# Reshaping a minibinder for a DUF3347 protein

The target is a DUF3347 domain-containing protein from Sphingobacteriaceae.

Target sequence: MKTANFKIGLTALAAVFLLASCNATNQQAQETSDHAEHQEEKVEVSTSGIPKTKSDVLNALYPHYLALQDALVKEDIVKAKEAALLIEEGSKNLKEGQTLQTTASEILSVETIQEQREIFSPLSEALITLIKSNGVSEGEFYVAHCPMASDNKGANWISPDKTIKNPYFGDKMLTCGSVEETLKKL

Starting binder: QNSSEKIIESILKLLIKIVEKRSGENSDEVYELVKKFFKNVKEFTSDKAIRKEIYRIALLALIKAKKQ

Computed backbone of the complex, before any changes:
């Protein structure tokens, strides 16, 4: 009922912010939130470690997925929401990206790390499916699996290396899991 | 508009101004302020759609400040 008025007010605030370019040097025990996470490299540097798909949109999204994964390892709800927002925005330009968009949108909206981790499983499955369907063009992606995740139903995630850093448990069981599939150029 | 929504709008305006002013400073302290703000929003409204829009706007402000 008040939703329409509230959205109108919030939209006006968002419009004002788009014009903001802060150069504030004063502090209130605060700092800059800088350093873009966007991958800037267009040059072939795939000497090692950075897998790519044939989809430029997926390649731009993958660093945000890795940021989400890291936030879940560290139990950082706000950084997880930030990464999810960037995944949601990028997914709008992605063919067959609706599930990725919807799950990212839900991670943005929920309140606890446990809820975010529950949604991360279907988000990861959607990303794995898209990477398989678009094809790997450089390097390798590793699909990891932890059988104890999601109330012992098991859950997957996808990583640029074989090191296991479990996003469903974080430090509680950081190395729980194993690489069960490698996606590479065919 | 009820008083809870006006309070939330005022606090969101203040948060956005702080984020804009503090761009170029310690991101950890700004993130802690955002975390506290998000907790307070949950206490003032049970409408998930409203909370999601609040989170989106605050995070867009943070992301924009980081890209400056």
């Amino acid at each position: 009922m008040k939703t329409a008025n509230f959205k109108i007010g919030l939209t006006a605030l968002a419009a004002v912010f788009l014009l903001a370019s802060c150069n504030a040097t004063n502090q209130q025990a605060q700092e800059t939130s800088d350093h873009a996470e966007h991958q800037e490299e267009k040059v072939e540097v795939s000497t090692s470690g950075i897998p790519k798909t044939k989809s430029d949109v997926l390649n731009a999204l993958y660093p945000h997925y890795l940021a989400l994964q890291d936030a879940l390892v560290k139990e950082d709800i706000v950084k997880a929401k930030e990464a999810a927002l960037l995944i949601e925005e990028g997914s709008k330009n992605l063919k067959e990206g609706q599930t990725l968009q919807t799950t990212a949108s839900e991670i943005l909206s929920v309140e606890t790390i446990q809820e975010q981790r529950e949604i991360f499983s279907p988000l990861s499955e959607a990303l794995i499916t898209l990477i398989k369907s678009n094809g790997v063009s450089e390097g390798e992606f590793y699909v990891a699996h932890c059988p104890m995740a999601s109330d012992n139903k098991g859950a997957n995630w996808i990583s640029p290396d074989k090191t296991i850093k479990n996003p469903y448990f974080g430090d509680k069981m950081l190395t729980c899991g194993s690489v069960e599939e490698t996606l590479k150029k065919l | 508009q009820n008083s809870s929504e006006k309070i939330i709008e005022s606090i969101l305006k203040l948060l956005i101004k702080i984020v804009e002013k503090r761009s170029g400073e310690n991101s950890d302290e700004v993130y802690e302020l955002v975390k506290k703000f998000f907790k307070n929003v949950k206490e003032f409204t049970s409408d998930k759609a409203i909370r999601k829009e609040i989170y989106r706007i605050a995070l867009l402000a943070l992301i924009k400040a980081k890209k400056q």

Nothing here is measured: all structures and effects on binding are computed predictions.

## R22L, E25K and N26Y

Binder R22 grazes target A24 and Q27, E25 grazes A24 and Q30, and N26 grazes Q30. Would you keep this variant or drop it?

Keep it; predicted binding improves, and it becomes the parent sequence. Y26 brushes target C22 and A24, while L22 and K25 make no lasting contact. The binder shifts, setting its L14 and I18 against target L13 and V16, and this hydrophobic packing may explain the gain.

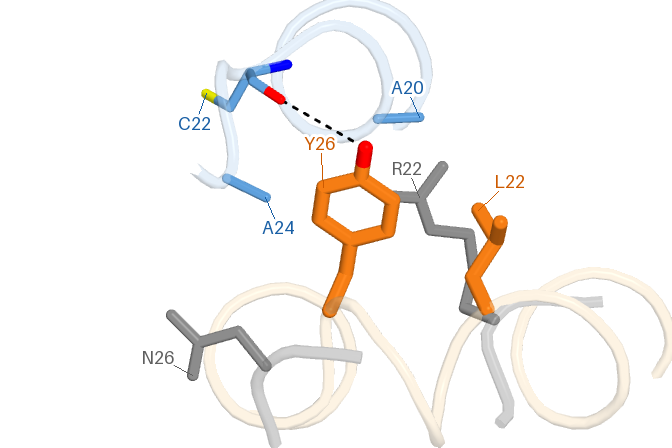
R22L and N26Y near target A20, C22 and A24, with old side chains gray, new ones orange and target residues blue. Throughout, dashed lines are the polar contacts of just the one model drawn; the text follows the consensus of the predictions, so the two can differ.

## S23G and K35G

Binder S23 has no steady partner, while K35 rests against target V78. Is this variant an improvement or a regression?

A predicted improvement, so both replacements join the parent sequence. G35 only skims V78, and binder Y31 trades a hydrogen bond to the backbone of target K79 for one to E82. Removing side chains may let the helices settle better.

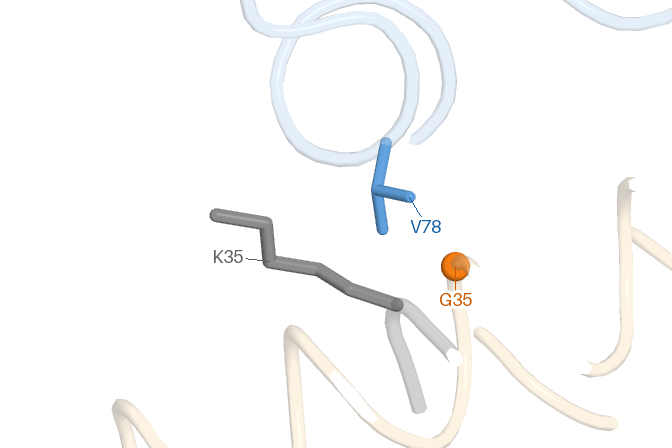
K35G beside target V78.

## L22V, F44Y and I63Y

Binder F44 touches target I8, I63 lies against E82 and L86, and L22 has no regular contact. Should you expect these replacements to leave binding intact or change it?

Change it, for the worse in the prediction. Y44 loses I8, and Y63 retains only L86. Tyrosine may be too bulky at position 63, although its effect is not isolated.

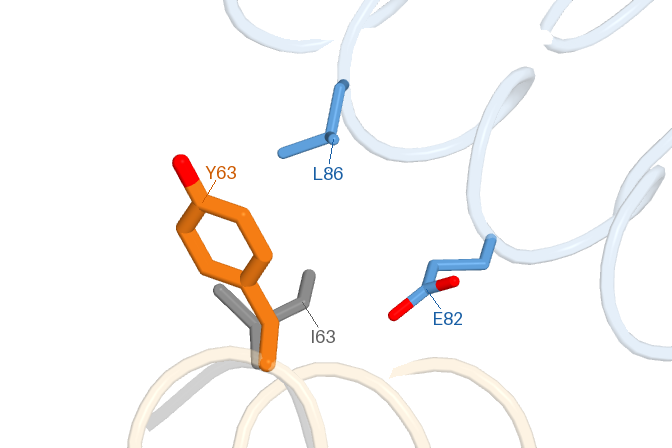
I63Y beside target E82 and L86.

## L14R and F44Q

In the parent sequence, L14 no longer holds a steady contact, and F44 meets target I8. Does this variant favor or disfavor complex formation?

It is predicted to disfavor it. Neither new residue engages the target, and binder K52 loses its salt bridge to target E88. Polar side chains at two hydrophobic positions may disturb the binder's own packing.

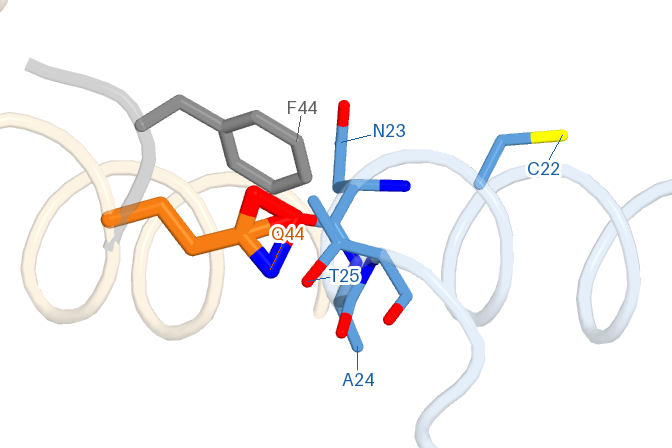
F44Q with target C22, N23, A24 and T25.

## E43K, T45I and L60K

Binder E43 grazes target A4, T45 has no steady partner, and L60 leans on target L85. How would you characterize the effect on binding?

Neutral: predicted binding is about the same, and the parent sequence stays. The binder sits differently, with K60 forming a salt bridge to target E89 that may offset the lost hydrophobic contact.

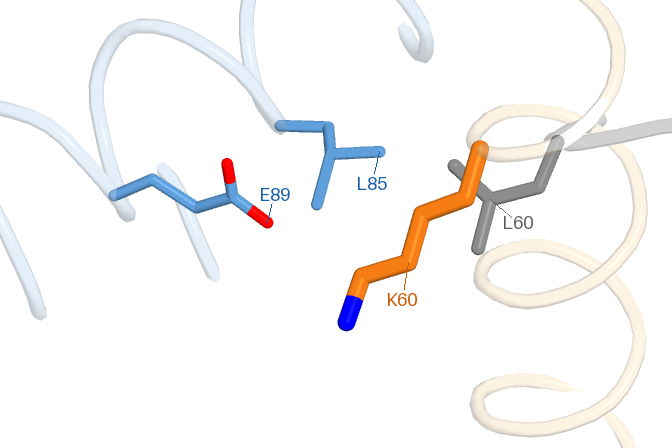
L60K beside target L85 and E89.

## E43L and L60K

Again, binder E43 starts out brushing target A4, and L60 rests on L85. Would you keep this variant or drop it?

Either way; modelled binding hardly moves, and the parent sequence is retained. In an altered pose, K60 only skims L85 and E89, suggesting that leucine here is dispensable even without a compensating salt bridge.

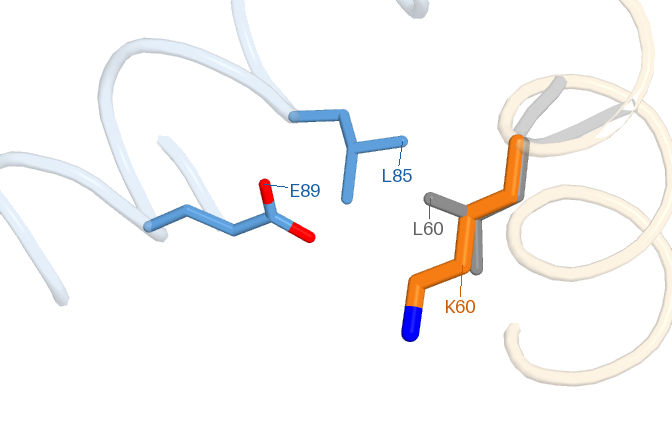
L60K with target L85 and E89.

## I18W and Y55F

Binder I18 now lacks a lasting contact, while Y55 lies against target K81 and hydrogen-bonds to E111. Is this an improvement or a regression over the parent sequence?

A large predicted regression, with no reliable placement of the binder. Phenylalanine lacks the hydroxyl that can bond to E111, a plausible cause, though the bulky tryptophan could also disrupt the fold.

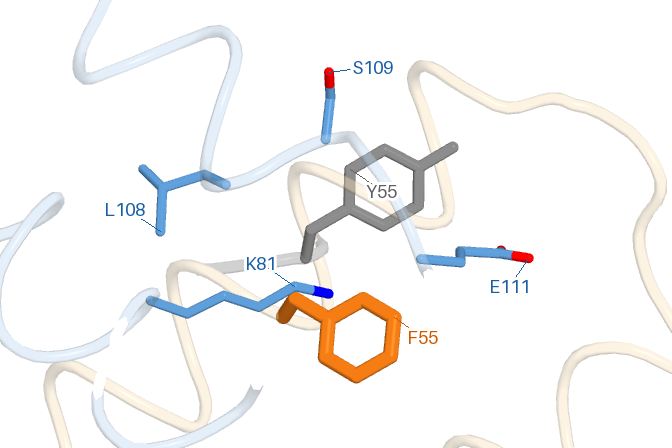
Y55F among target K81, L108, S109 and E111.

## E43I and I63K

Binder E43 lightly touches target A4, and I63 sits against E82 and L86. Should you expect binding to stay intact or change?

Expect a change, much for the worse; no dependable complex emerges. Since position 43 accepts lysine and leucine, suspicion falls on I63K, which puts a charge where a branched hydrophobic side chain meets L86.

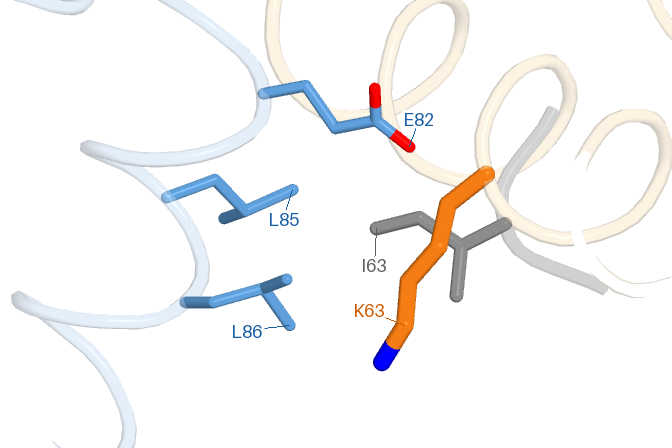
I63K with target E82, L85 and L86.

## S4N, I18T and N40I

Binder S4, I18 and N40 all lack steady target contacts. Is complex formation favored or disfavored?

Neither, by prediction, so the parent sequence stands. The new residues also stay clear of the target, which probably explains the tolerance.

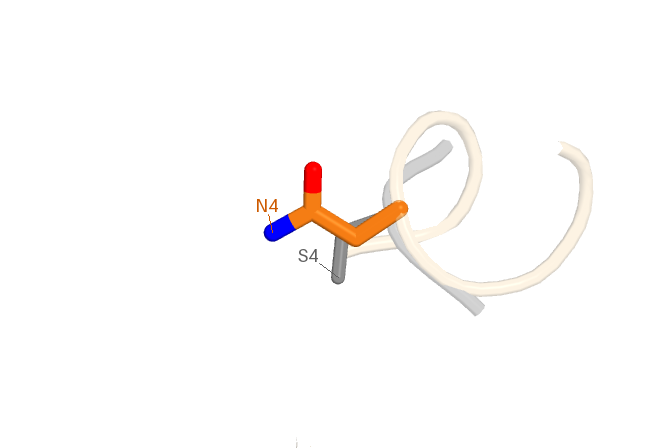
S4N, with no target residue close enough to draw.

## R51I and R56Y

Binder R51 forms a salt bridge with target E111, while R56 pairs with E88 and E89 and touches L85. How would you characterize this variant?

Strongly unfavorable: predicted binding suffers, and the binder's position becomes uncertain. Removing two positive charges that face glutamates is the likely reason.

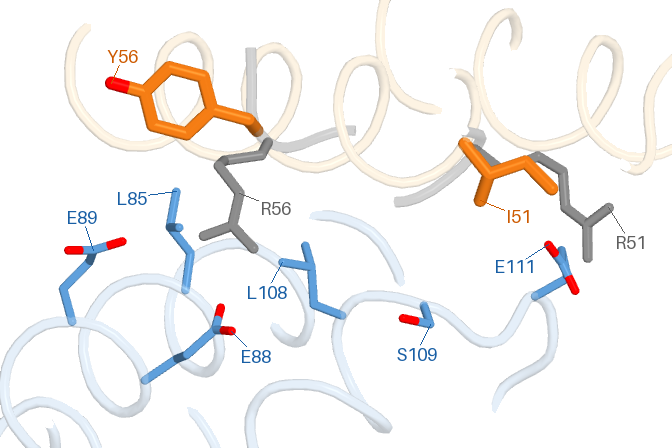
R51I and R56Y with target L85, E88, E89 and E111.

## Y26E and K52R

Binder Y26 now has no regular partner. K52 pairs with target E88, hydrogen-bonds to S105 and lies along L108 and S109. Would you keep this variant or drop it?

Drop it; computed binding suffers. R52 preserves the packing but loses both polar interactions, so arginine's broader tip may fit poorly despite its matching charge. Y26E could also contribute.

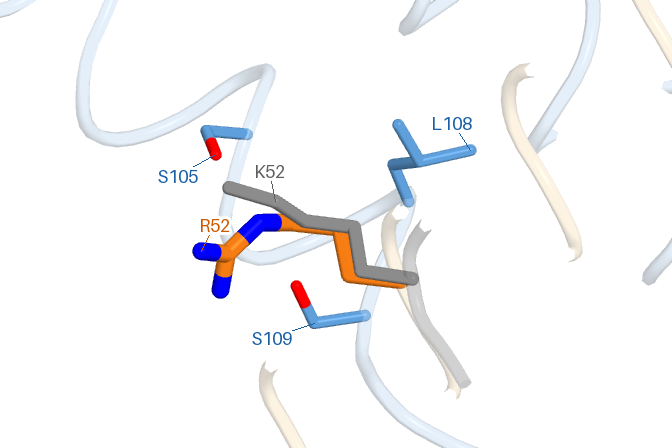
K52R beside target S105, L108 and S109.

## I18A, F44P and I63V

Binder F44 meets target I8, I63 meets E82 and L86, and I18 has no steady partner. Is this an improvement or a regression?

A severe predicted regression, leaving no trustworthy pose. Proline may break the second helix, while alanine and valine remove hydrophobic bulk; their effects cannot be separated.

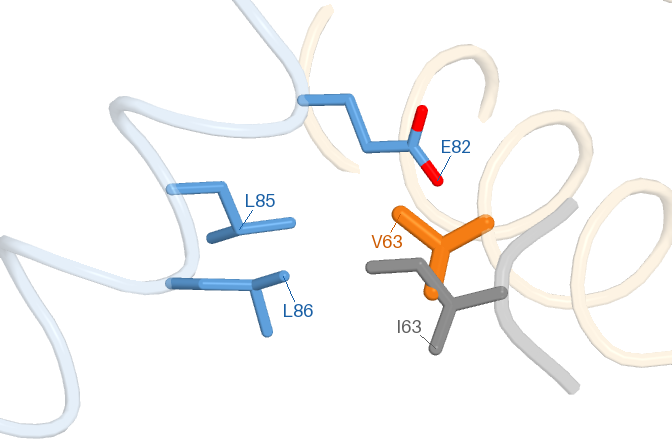
I63V with target E82, L85 and L86.

## S4N, F44L and R56K

Binder S4 has no lasting contact, F44 touches target I8, and R56 engages L85, E88 and E89. Should you expect binding to stay intact or change?

Expect it to stay roughly intact; the parent sequence remains. L44 loses I8, so that contact seems inessential. K56 keeps L85 and the E89 salt bridge, which may suffice despite the like charge of target K92 nearby.

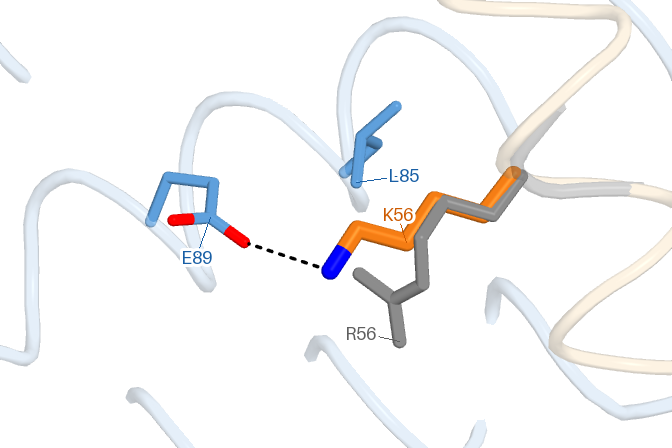
R56K beside target L85 and E89.

## S4M and R51N

Binder S4 lacks a steady partner, whereas R51 pairs with target E111. Is complex formation favored or disfavored?

Heavily disfavored in the model, which cannot place the binder with confidence. Both variants lacking R51 fare badly, pointing to its salt bridge, though neither changes it alone.

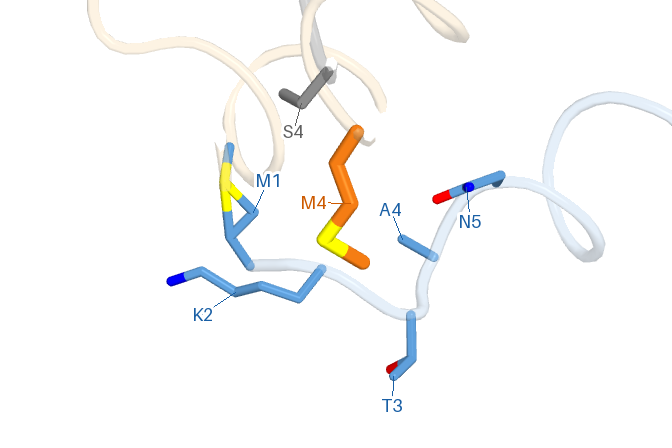
S4M with target M1, K2, T3, A4 and N5.

## L33F and K42E

Binder L33 makes no consistent contact, and K42 rests against target E111. How would you characterize the effect on binding?

Very unfavorable: predicted binding falls sharply, with no well-defined pose. Glutamate at position 42 probably repels E111, and the larger F33 might also crowd its neighbors.

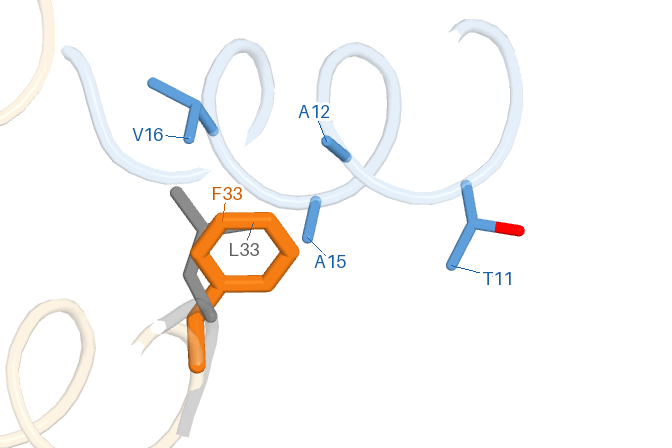
L33F with target T11, A12, A15 and V16.

## S27I and R56K

Binder S27 has no steady contact, while R56 touches target L85 and pairs with E88 and E89. Would you keep this variant or drop it?

Keep it; predicted binding improves, and both replacements carry forward. The pose shifts, with K56 again holding L85 and E89 near target K92, and I27 finding no lasting partner. The earlier variant containing R56K is neutral, which hints at a role for I27, but the contacts do not explain the gain.

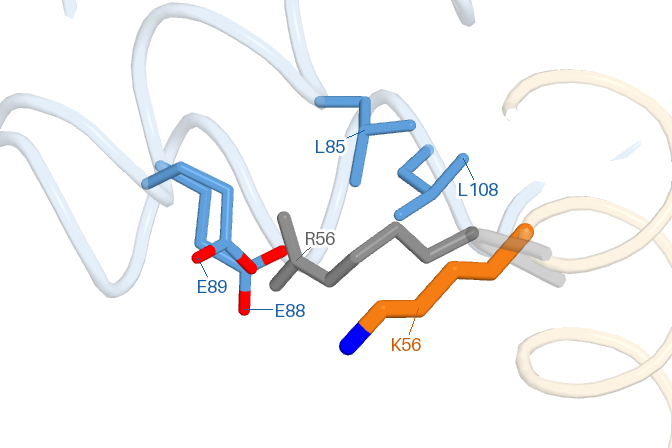
R56K among target L85, E88, E89 and L108.

## The resulting design

The best design carries R22L, S23G, E25K, N26Y, S27I, K35G and R56K. It is predicted to bind far better than the start, with a confidently modelled interface.

Final binder: QNSSEKIIESILKLLIKIVEKLGGKYIDEVYELVGKFFKNVKEFTSDKAIRKEIYKIALLALIKAKKQ

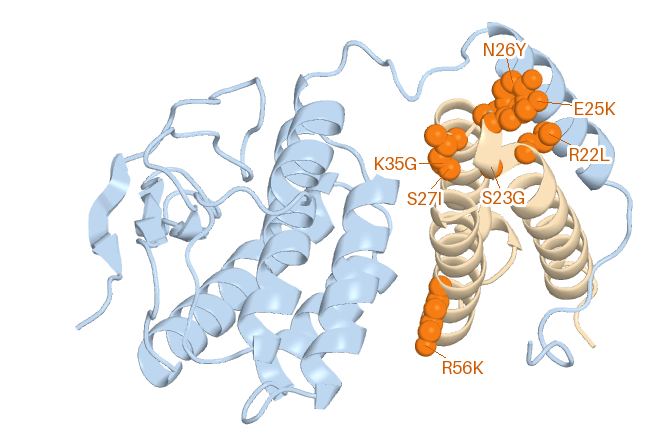
The whole final complex, with the target pale blue, the binder pale orange and side chains that differ from the start as orange spheres.

## What this target wants

The predictions favor a binder whose second and third helices cover the target's V78 to E89 and S105 to E111 stretches. Around target E111, they favor positive side chains at binder positions 42 and 51 and a hydrogen-bonding tyrosine at 55. Lysine suits position 52, reaching target E88 and S105, while either lysine or arginine at 56 pairs with E89. Isoleucine suits position 63, against target E82 and L86. Binder Y31, F38, L59 and K66 also line the interface but remain untested.

Because replacements always come in groups, these preferences are inferences. They argue against removing or reversing the positive charges facing the glutamates, dropping the hydroxyl of Y55, resizing or charging position 63, and putting proline in a helix. Binder position 60 tolerates lysine, and the predicted gains come with replacements mostly at positions 22 to 35, outside the main contacts.